Fitting a nanobody to a charged helix-hairpin-helix surface

A surface crowded with charges of both signs is an awkward thing to bind. Its polar groups are already comfortable in water, and a side chain that attracts one may repel the next. The site considered here, on a helix-hairpin-helix domain-containing protein from Acidobacteriota, mixes such charges with greasy side chains and short loops, and the binder, a nanobody, has to accommodate them all at once.

Target sequence: MPSENQIAISESAINVNNASLKELEKLPRVGEKIARRIIEHREKFGSFRRAEHLLLIDGISDANFREMKNFVRVE

Starting nanobody: QVQLQESGGGLVQAGGSLRLSCAASGTSLNIEYSGWYRQAPGKERELVASIESPDFPIYADSVKGRFTISRDNAKNTVYLQMNSLKPEDTAVYYCAVIVLRRGNPGDLSAYWGQGTQVTVSS

A model of the two together, with the target as the first chain:
Amino acid sequence: MPSENQIAISESAINVNNASLKELEKLPRVGEKIARRIIEHREKFGSFRRAEHLLLIDGISDANFREMKNFVRVE
Amino acid sequence: QVQLQESGGGLVQAGGSLRLSCAASGTSLNIEYSGWYRQAPGKERELVASIESPDFPIYADSVKGRFTISRDNAKNTVYLQMNSLKPEDTAVYYCAVIVLRRGNPGDLSAYWGQGTQVTVSS
């Protein structure tokens, strides 16, 4: 399988700055509570400027972020 | 690998001031983000102020105009100047940093301090 499949997966990556609650819940180990915290953060403090800032969300561990980082983008 | 030491908390009268410090120590520190968070009893932890590289400070609405975040990159230290303190500012204040590792792109970690108590009496 060529690298174009990775591009299609990357284009389906979830934009944490505009994703809905249901879209955020598709992320590995992200349930409703963590998804609400992501939305609350971006609404109160503005858009995430880097994907790594998700590590500051209560409930997202280092291991969890390493698992999800290939499924998120920041625009 | 990264150790955070908070200091500067304590008991203060309403209207008073405190300056919190958070010193980061460790090898090969490339701190991209520093933040101050607080947690009052029975409440969730909340962001108070943050600063990232290059300097881009962000404040919670409840502290704007009263608190100032700053950093000293030579000392790997972030400060929170807290003026016009109110009883509702009473909380344990935690420092957090995100370290960018130069040898391992995408190998990032957040580190948290153990917290420093700030108590504001009326």

Every structure and every effect on binding described here is predicted by computation, with nothing measured. Residues are numbered sequentially along each chain, not by an antibody convention. All replacements are in the binder, and each variant is made from the running best and compared with it. At first that is the starting nanobody, which the modelling cannot place on the target with confidence.

1. The first variant has histidine in place of Glu52 and methionine in place of Ile58, both in CDR2, plus asparagine in place of Leu108 in CDR3. Predicted affinity is about the same. The binder's His52 lies against target Arg49, its Met58 against target Phe45, and its Asn108 hydrogen-bonds to target Glu52. These plausible contacts bring no clear advantage, so the starting design stays.

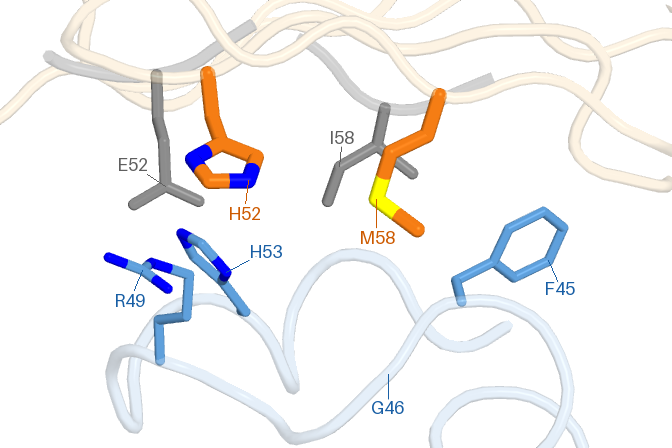
Histidine in place of Glu52 and methionine in place of Ile58 near target Phe45, Gly46, Arg49 and His53, with old side chains gray, new ones orange and target residues blue. The close-ups each come from a single predicted structure, whose polar contacts are dashed; the description keeps to bonds found in a majority of the models.

2. With phenylalanine in place of Tyr33 in CDR1, threonine in place of Ile58 and glutamine in place of Ser109 in CDR3, predicted affinity falls. Neither this variant nor the starting design docks convincingly, so no contact explains the drop and no single replacement can be blamed.

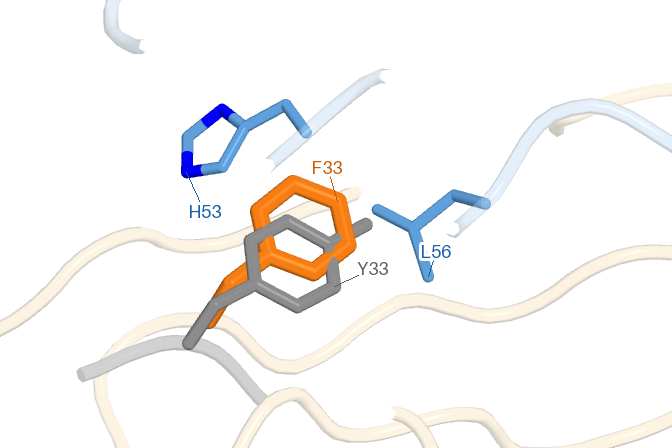
Phenylalanine in place of Tyr33, with target His53 and Leu56.

3. Asparagine in place of Glu52, on its own, is expected to hurt. It removes a negative charge from the binder's CDR2 and shortens the side chain, but the binding position remains too uncertain to say which matters.

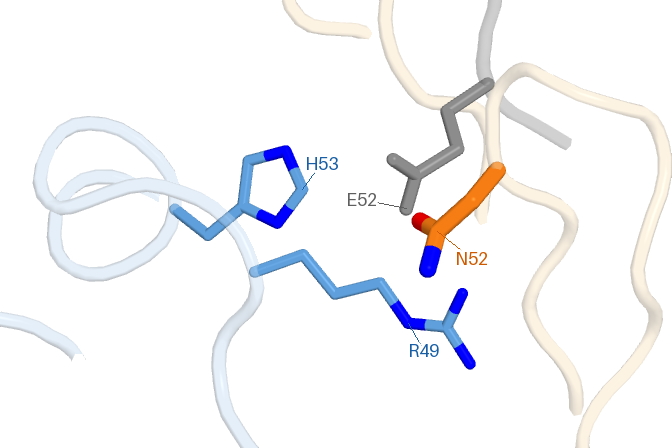
Asparagine in place of Glu52, with target Arg49 and His53.

4. Next come methionine in place of Glu32 in CDR1, glutamine in place of Glu52 and tyrosine in place of Ala96 at the base of CDR3. The predicted effect is negative. Two acids disappear and a bulky ring arrives, and again there is no reliable complex in which to separate their effects.

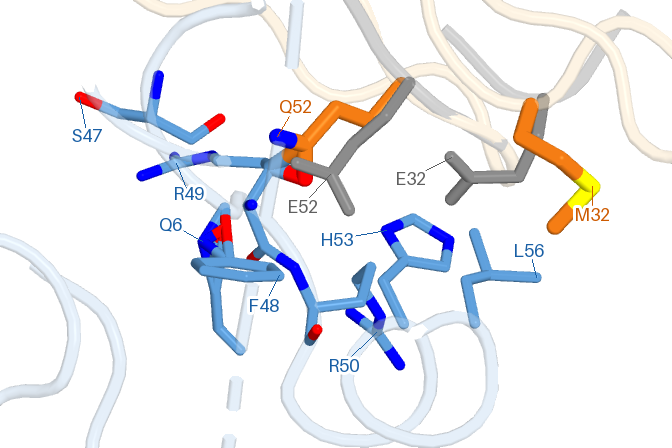
Glutamine in place of Glu52 and methionine in place of Glu32, with the old binder laid onto the new pose and target residues including Arg49, Arg50, His53 and Leu56.

5. Serine in place of Phe56 in CDR2 leaves predicted affinity essentially level. The small serine makes no lasting contact with the target, and the starting design remains the running best.

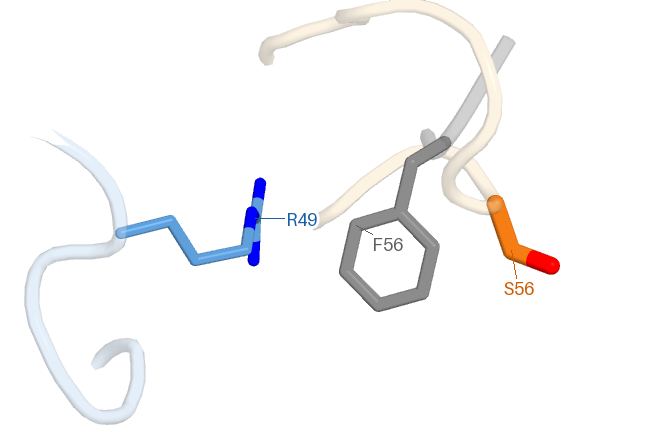
Serine in place of Phe56, with target Arg49.

6. With arginine in place of Glu32, predicted affinity rises sharply. The nanobody now has a well-defined position, in which its Arg32 forms a salt bridge with target Glu52. The original glutamate would presumably have repelled that acid, so reversing the charge may be what lets CDR1 settle, even though it puts a positive charge near target Arg50. This variant becomes the running best.

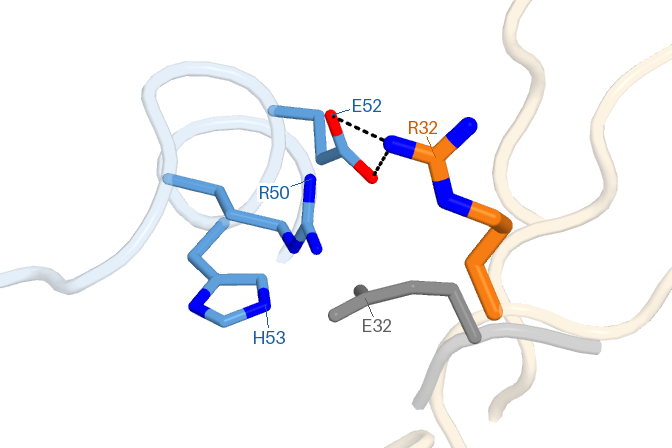
Arginine in place of Glu32, with target Arg50, Glu52 and His53.

7. Arginine in place of Ala110 in CDR3 has a negative predicted effect. The alanine has a backbone hydrogen bond with target Asp62, whereas the arginine bonds to the backbone of target Leu55, Ile57 and Ile60. Elsewhere the binder's Tyr33 shifts from target Leu56 to target Glu52, its own Glu52 stops resting against target Arg49, and its Ile98 leaves target Glu52. The rearrangement may cost more than the new bonds return, and the alanine stays.

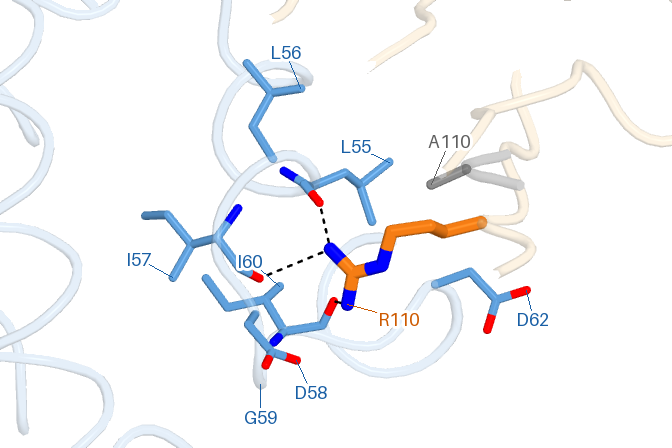
Arginine in place of Ala110, with the target stretch from Leu55 to Ile60 and Asp62.

8. For arginine in place of Ile58, predicted affinity increases. The isoleucine touches only target Phe45. The arginine keeps that contact, extends along target Gly46 and Arg49, and hydrogen-bonds to the backbone of target Ser47. A long, partly greasy stem with a hydrogen-bonding tip seems to suit this loop, despite the like charge on target Arg49. Arg58 joins Arg32 in the running best.

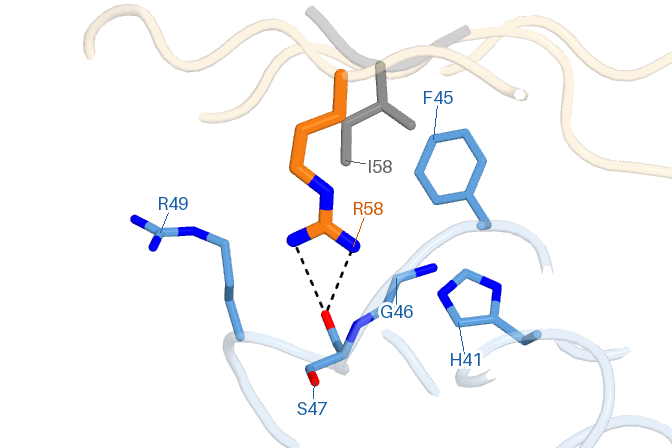
Arginine in place of Ile58, with target His41, Phe45, Gly46, Ser47 and Arg49.

9. Arginine in place of Ala110 is tried on this new background, and predicted affinity falls steeply. It makes the same three bonds to the target's backbone and this time preserves the one with target Asp62. Once more, though, the binder's Tyr33 moves off target Leu56 and its Glu52 loses its close fit against target Arg49. Good local hydrogen bonds apparently cannot make up for a shifted interface, and the variant is dropped.

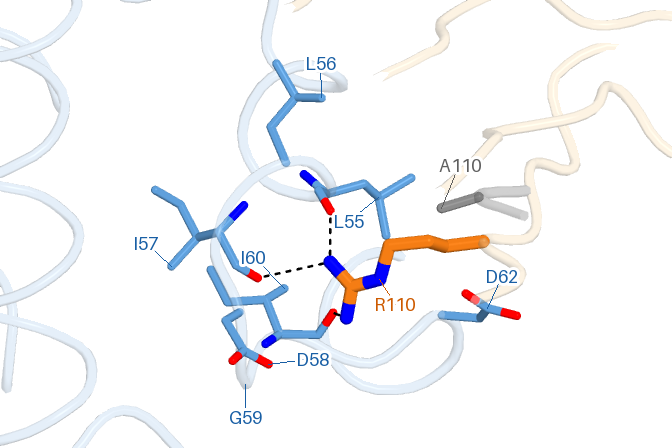
Arginine in place of Ala110, with target Leu55, Ile57, Ile60, Asp62 and nearby residues.

10. Isoleucine in place of Tyr33 is expected to hurt a great deal. Both side chains sit against target His53 and Leu56, so the immediate contacts do not explain it. Further away, the binder's Tyr37 and Leu47 gain contacts with target Leu56, while its Glu52 slips off target Arg49 and its Ala60 off target Phe45. The smaller side chain may let the nanobody settle differently, and the tyrosine is retained.

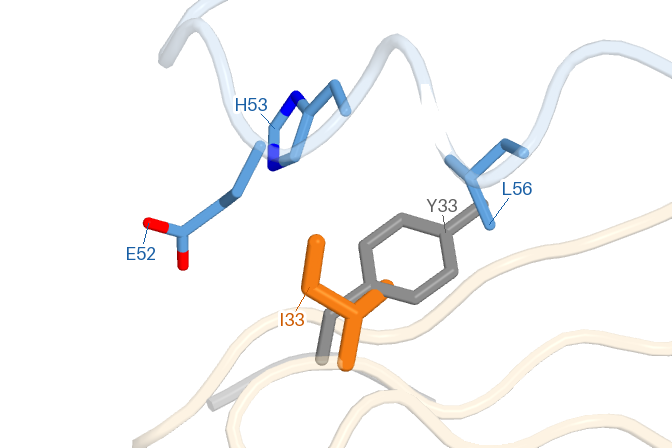
Isoleucine in place of Tyr33, with target Glu52, His53 and Leu56.

11. With aspartate in place of Pro54 in CDR2, the predicted effect is strongly negative. Neither residue has a stable contact with the target. Proline restricts the backbone, however, and removing it may reshape the loop. The binder's Glu52 gains a salt bridge with target Arg50 but no longer lies against target Arg49, and its Arg58 comes away from target Phe45. The proline stays.

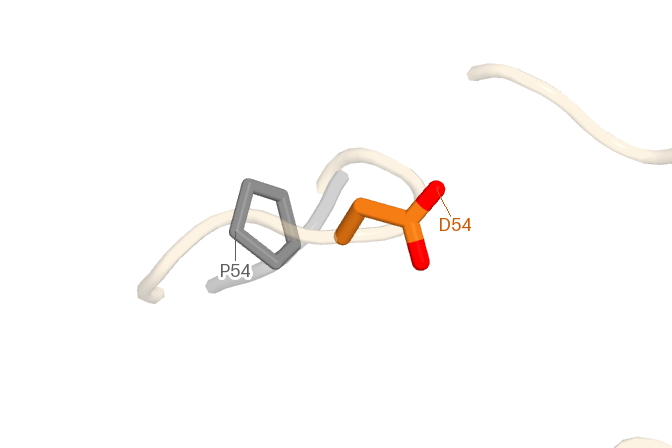
Aspartate in place of Pro54, with no target residue close enough to be drawn.

12. This variant combines isoleucine in place of Tyr33, valine in place of Leu108 and arginine in place of Ala110. Predicted affinity rises. The binder's Ile33 still covers target His53 and Leu56, and its Arg110 again bonds to the target's backbone. Where Leu108 touches only target Glu52, Val108 also reaches the hydrophobic target residues Leu55 and Phe65. The binder's Glu44 gains a salt bridge with target Lys33, and its Glu52 stays against target Arg49.

Two of these replacements are strongly unfavorable when made singly on the same design, so the benefit depends on context. Perhaps the smaller residues at 33 and 108 let the arginine fit without upsetting CDR2, but valine is never tested alone and no one replacement earns the credit. All three enter the running best.

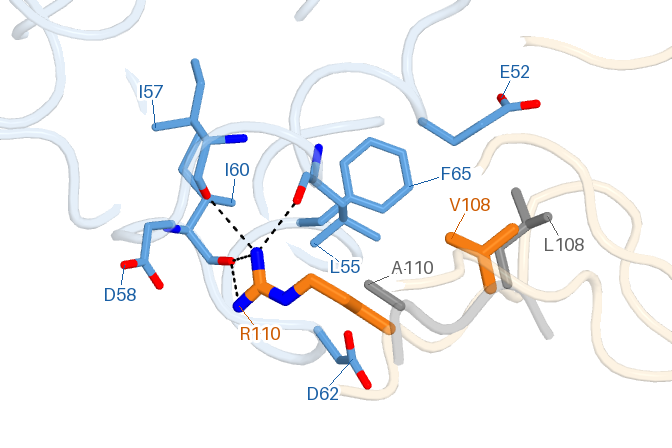
Arginine in place of Ala110 and valine in place of Leu108, with target Glu52, Leu55, Ile57, Ile60, Asp62 and Phe65.

13. Asparagine in place of Asp107 in CDR3 makes no appreciable difference to predicted affinity. A salt bridge with target Arg66 becomes a hydrogen bond to the same residue, which suggests that a polar partner is enough here. The running best keeps its aspartate.

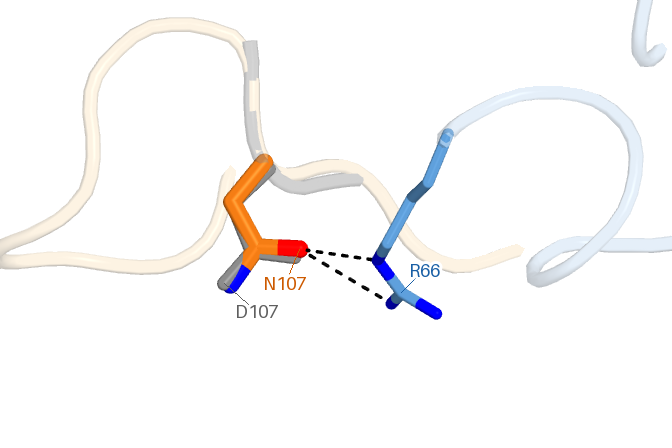
Asparagine in place of Asp107, with target Arg66.

14. With arginine in place of Ile33, asparagine in place of Tyr59 in CDR2 and aspartate in place of Arg110, predicted affinity decreases drastically. The complex is no longer well defined. In the running best, Tyr59 only grazes target Lys44 and Phase45's neighborhood, while Ile33 covers target Leu56 and Arg110 bonds to the target's backbone. Putting a charge on the greasy contact or losing those hydrogen bond donors could each be costly, but the causes cannot be separated.

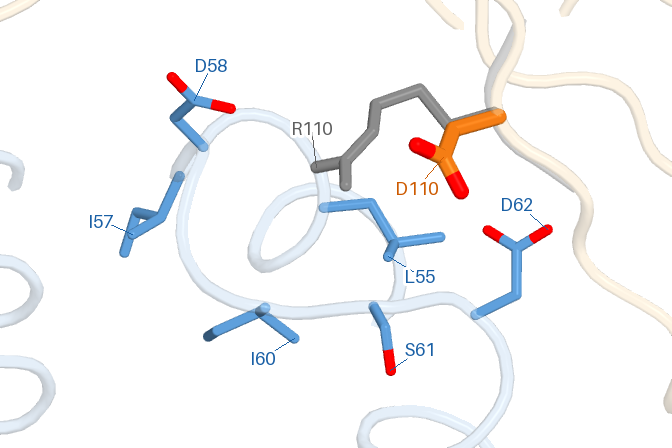
Aspartate in place of Arg110, with the variant laid onto the earlier design's pose beside target Leu55, Ile57, Ile60 and Asp62.

15. Lysine in place of Arg32 is expected to hurt. The charge is unchanged, yet the lysine only brushes target Glu52, where the arginine forms a salt bridge. Arginine's longer reach and broad, flat tip probably fit this spot better, and it is kept.

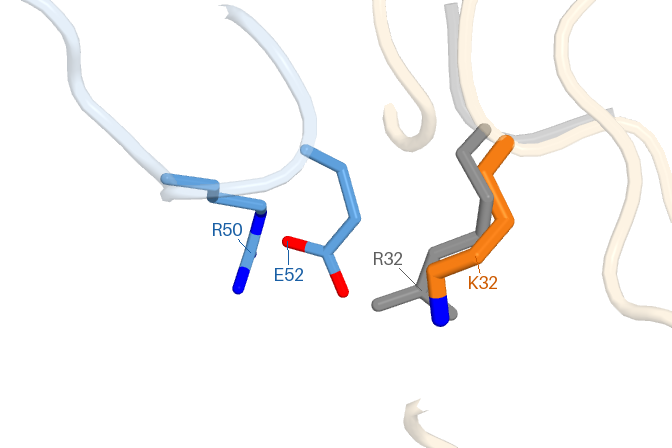
Lysine in place of Arg32, with target Arg50 and Glu52.

16. Proline in place of Ile33, threonine in place of Ser50 in CDR2 and threonine in place of Arg110 together have a large negative predicted effect. No dependable binding position survives. In the running best, Ile33 and Ser50 both touch target Leu56, and Arg110 bonds to the backbone around it. Proline may distort CDR1, and threonine is probably too short to stand in for arginine, though neither idea is tested separately.

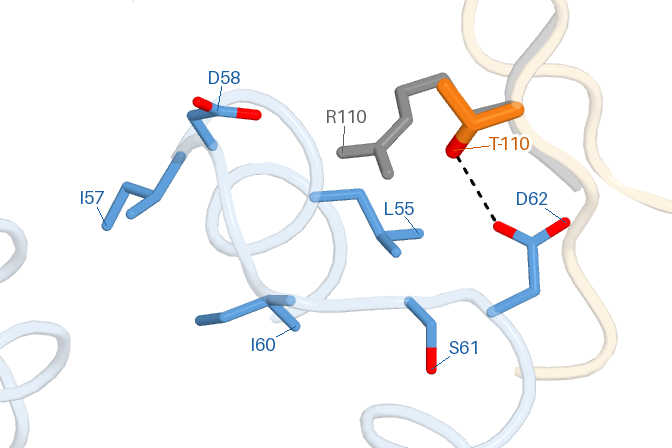
Threonine in place of Arg110, with target Leu55, Ile57, Asp58, Ile60, Ser61 and Asp62.

17. With serine in place of Asn104 in CDR3, predicted affinity holds roughly steady. Neither side chain engages the target consistently. The binder's Val108 gains a backbone hydrogen bond with target Arg66, while its Arg32 loses the salt bridge with target Glu52. The two may offset each other, or that bridge may be only part of what Arg32 offers. The running best is unchanged.

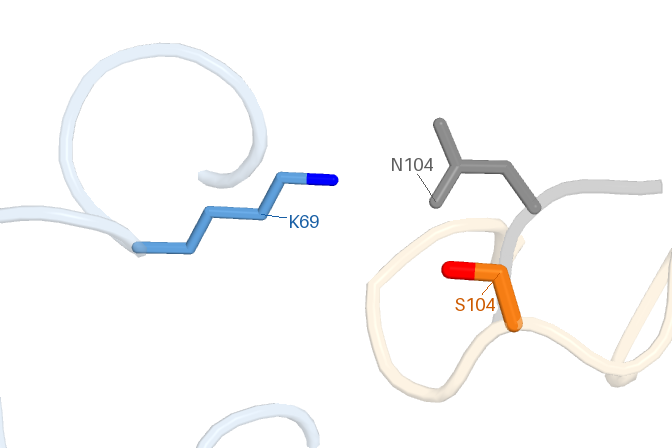
Serine in place of Asn104, with target Lys69.

18. With tyrosine in place of Glu52, arginine in place of Tyr59 and glutamate in place of Arg110, predicted affinity falls a long way. The nanobody can no longer be placed reliably. The variant removes the acid that pairs with target Arg49 and Arg50, adds a positive charge near target Lys44, and takes away the side chain that donates hydrogen bonds to the target's backbone. Any of these could contribute.

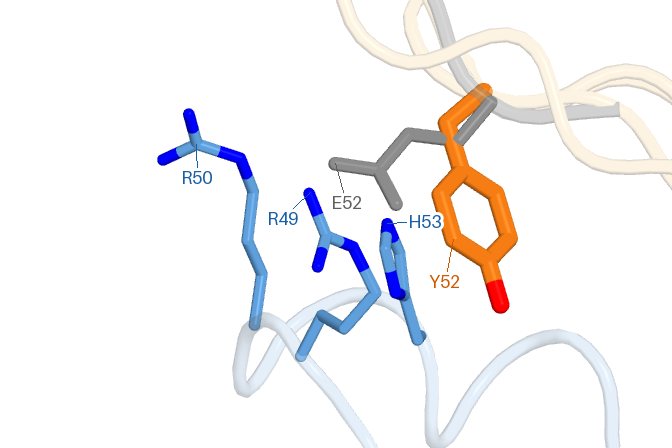
Tyrosine in place of Glu52, with the variant laid onto the earlier design's pose beside target Arg49, Arg50 and His53.

The best design overall is variant 12, which carries Arg32, Ile33, Arg58, Val108 and Arg110. Its predicted affinity is far above that of the starting nanobody, and its interface is modelled with confidence.

Final nanobody: QVQLQESGGGLVQAGGSLRLSCAASGTSLNIRISGWYRQAPGKERELVASIESPDFPRYADSVKGRFTISRDNAKNTVYLQMNSLKPEDTAVYYCAVIVLRRGNPGDVSRYWGQGTQVTVSS

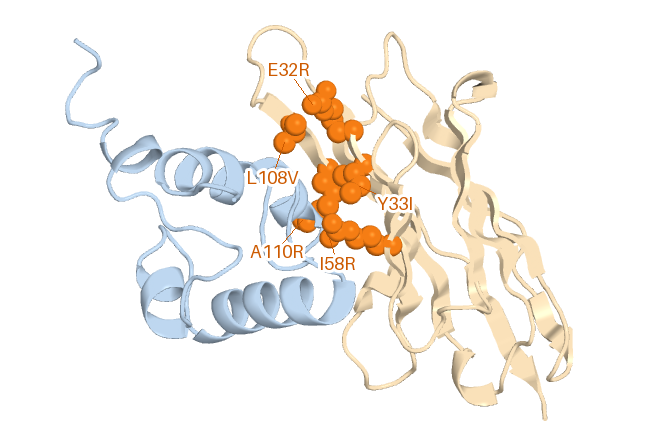
The final complex, with the target pale blue, the binder pale orange and the side chains that differ from the start as orange spheres.

The predictions favor a hydrophobic center with matched charges around it. Target Leu55 and Leu56 are covered by the binder's Ile33, Ile98 and Val108, helped by Tyr37, Leu47 and Ser50. At the edges, they favor arginine at binder position 32, facing target Glu52, and glutamate at binder position 52, facing target Arg49 and Arg50. The framework adds salt bridges from Glu44 to target Lys33 and Arg37, and from Arg45 to target Asp58. Binder position 107 accepts an acid or an amide opposite target Arg66, and position 104 tolerates serine.

The target's exposed backbone offers two further holds, both taken by arginine. Binder Arg58 bonds along target Phase45 to Ser47, and binder Arg110 to target Leu55, Ile57 and Ile60. The latter is favored only in company with Ile33 and Val108, so these three are best treated as a set.

The predictions argue against glutamate or lysine at binder position 32, aspartate in place of Pro54, and introducing Ile33 or Arg110 alone. Combinations that swap Arg110 for an acid or a short side chain also fare badly. Finally, every variant in which the binder's Glu52 slips off target Arg49 has lower predicted affinity, so a new hydrogen bond is worth judging by what it displaces elsewhere.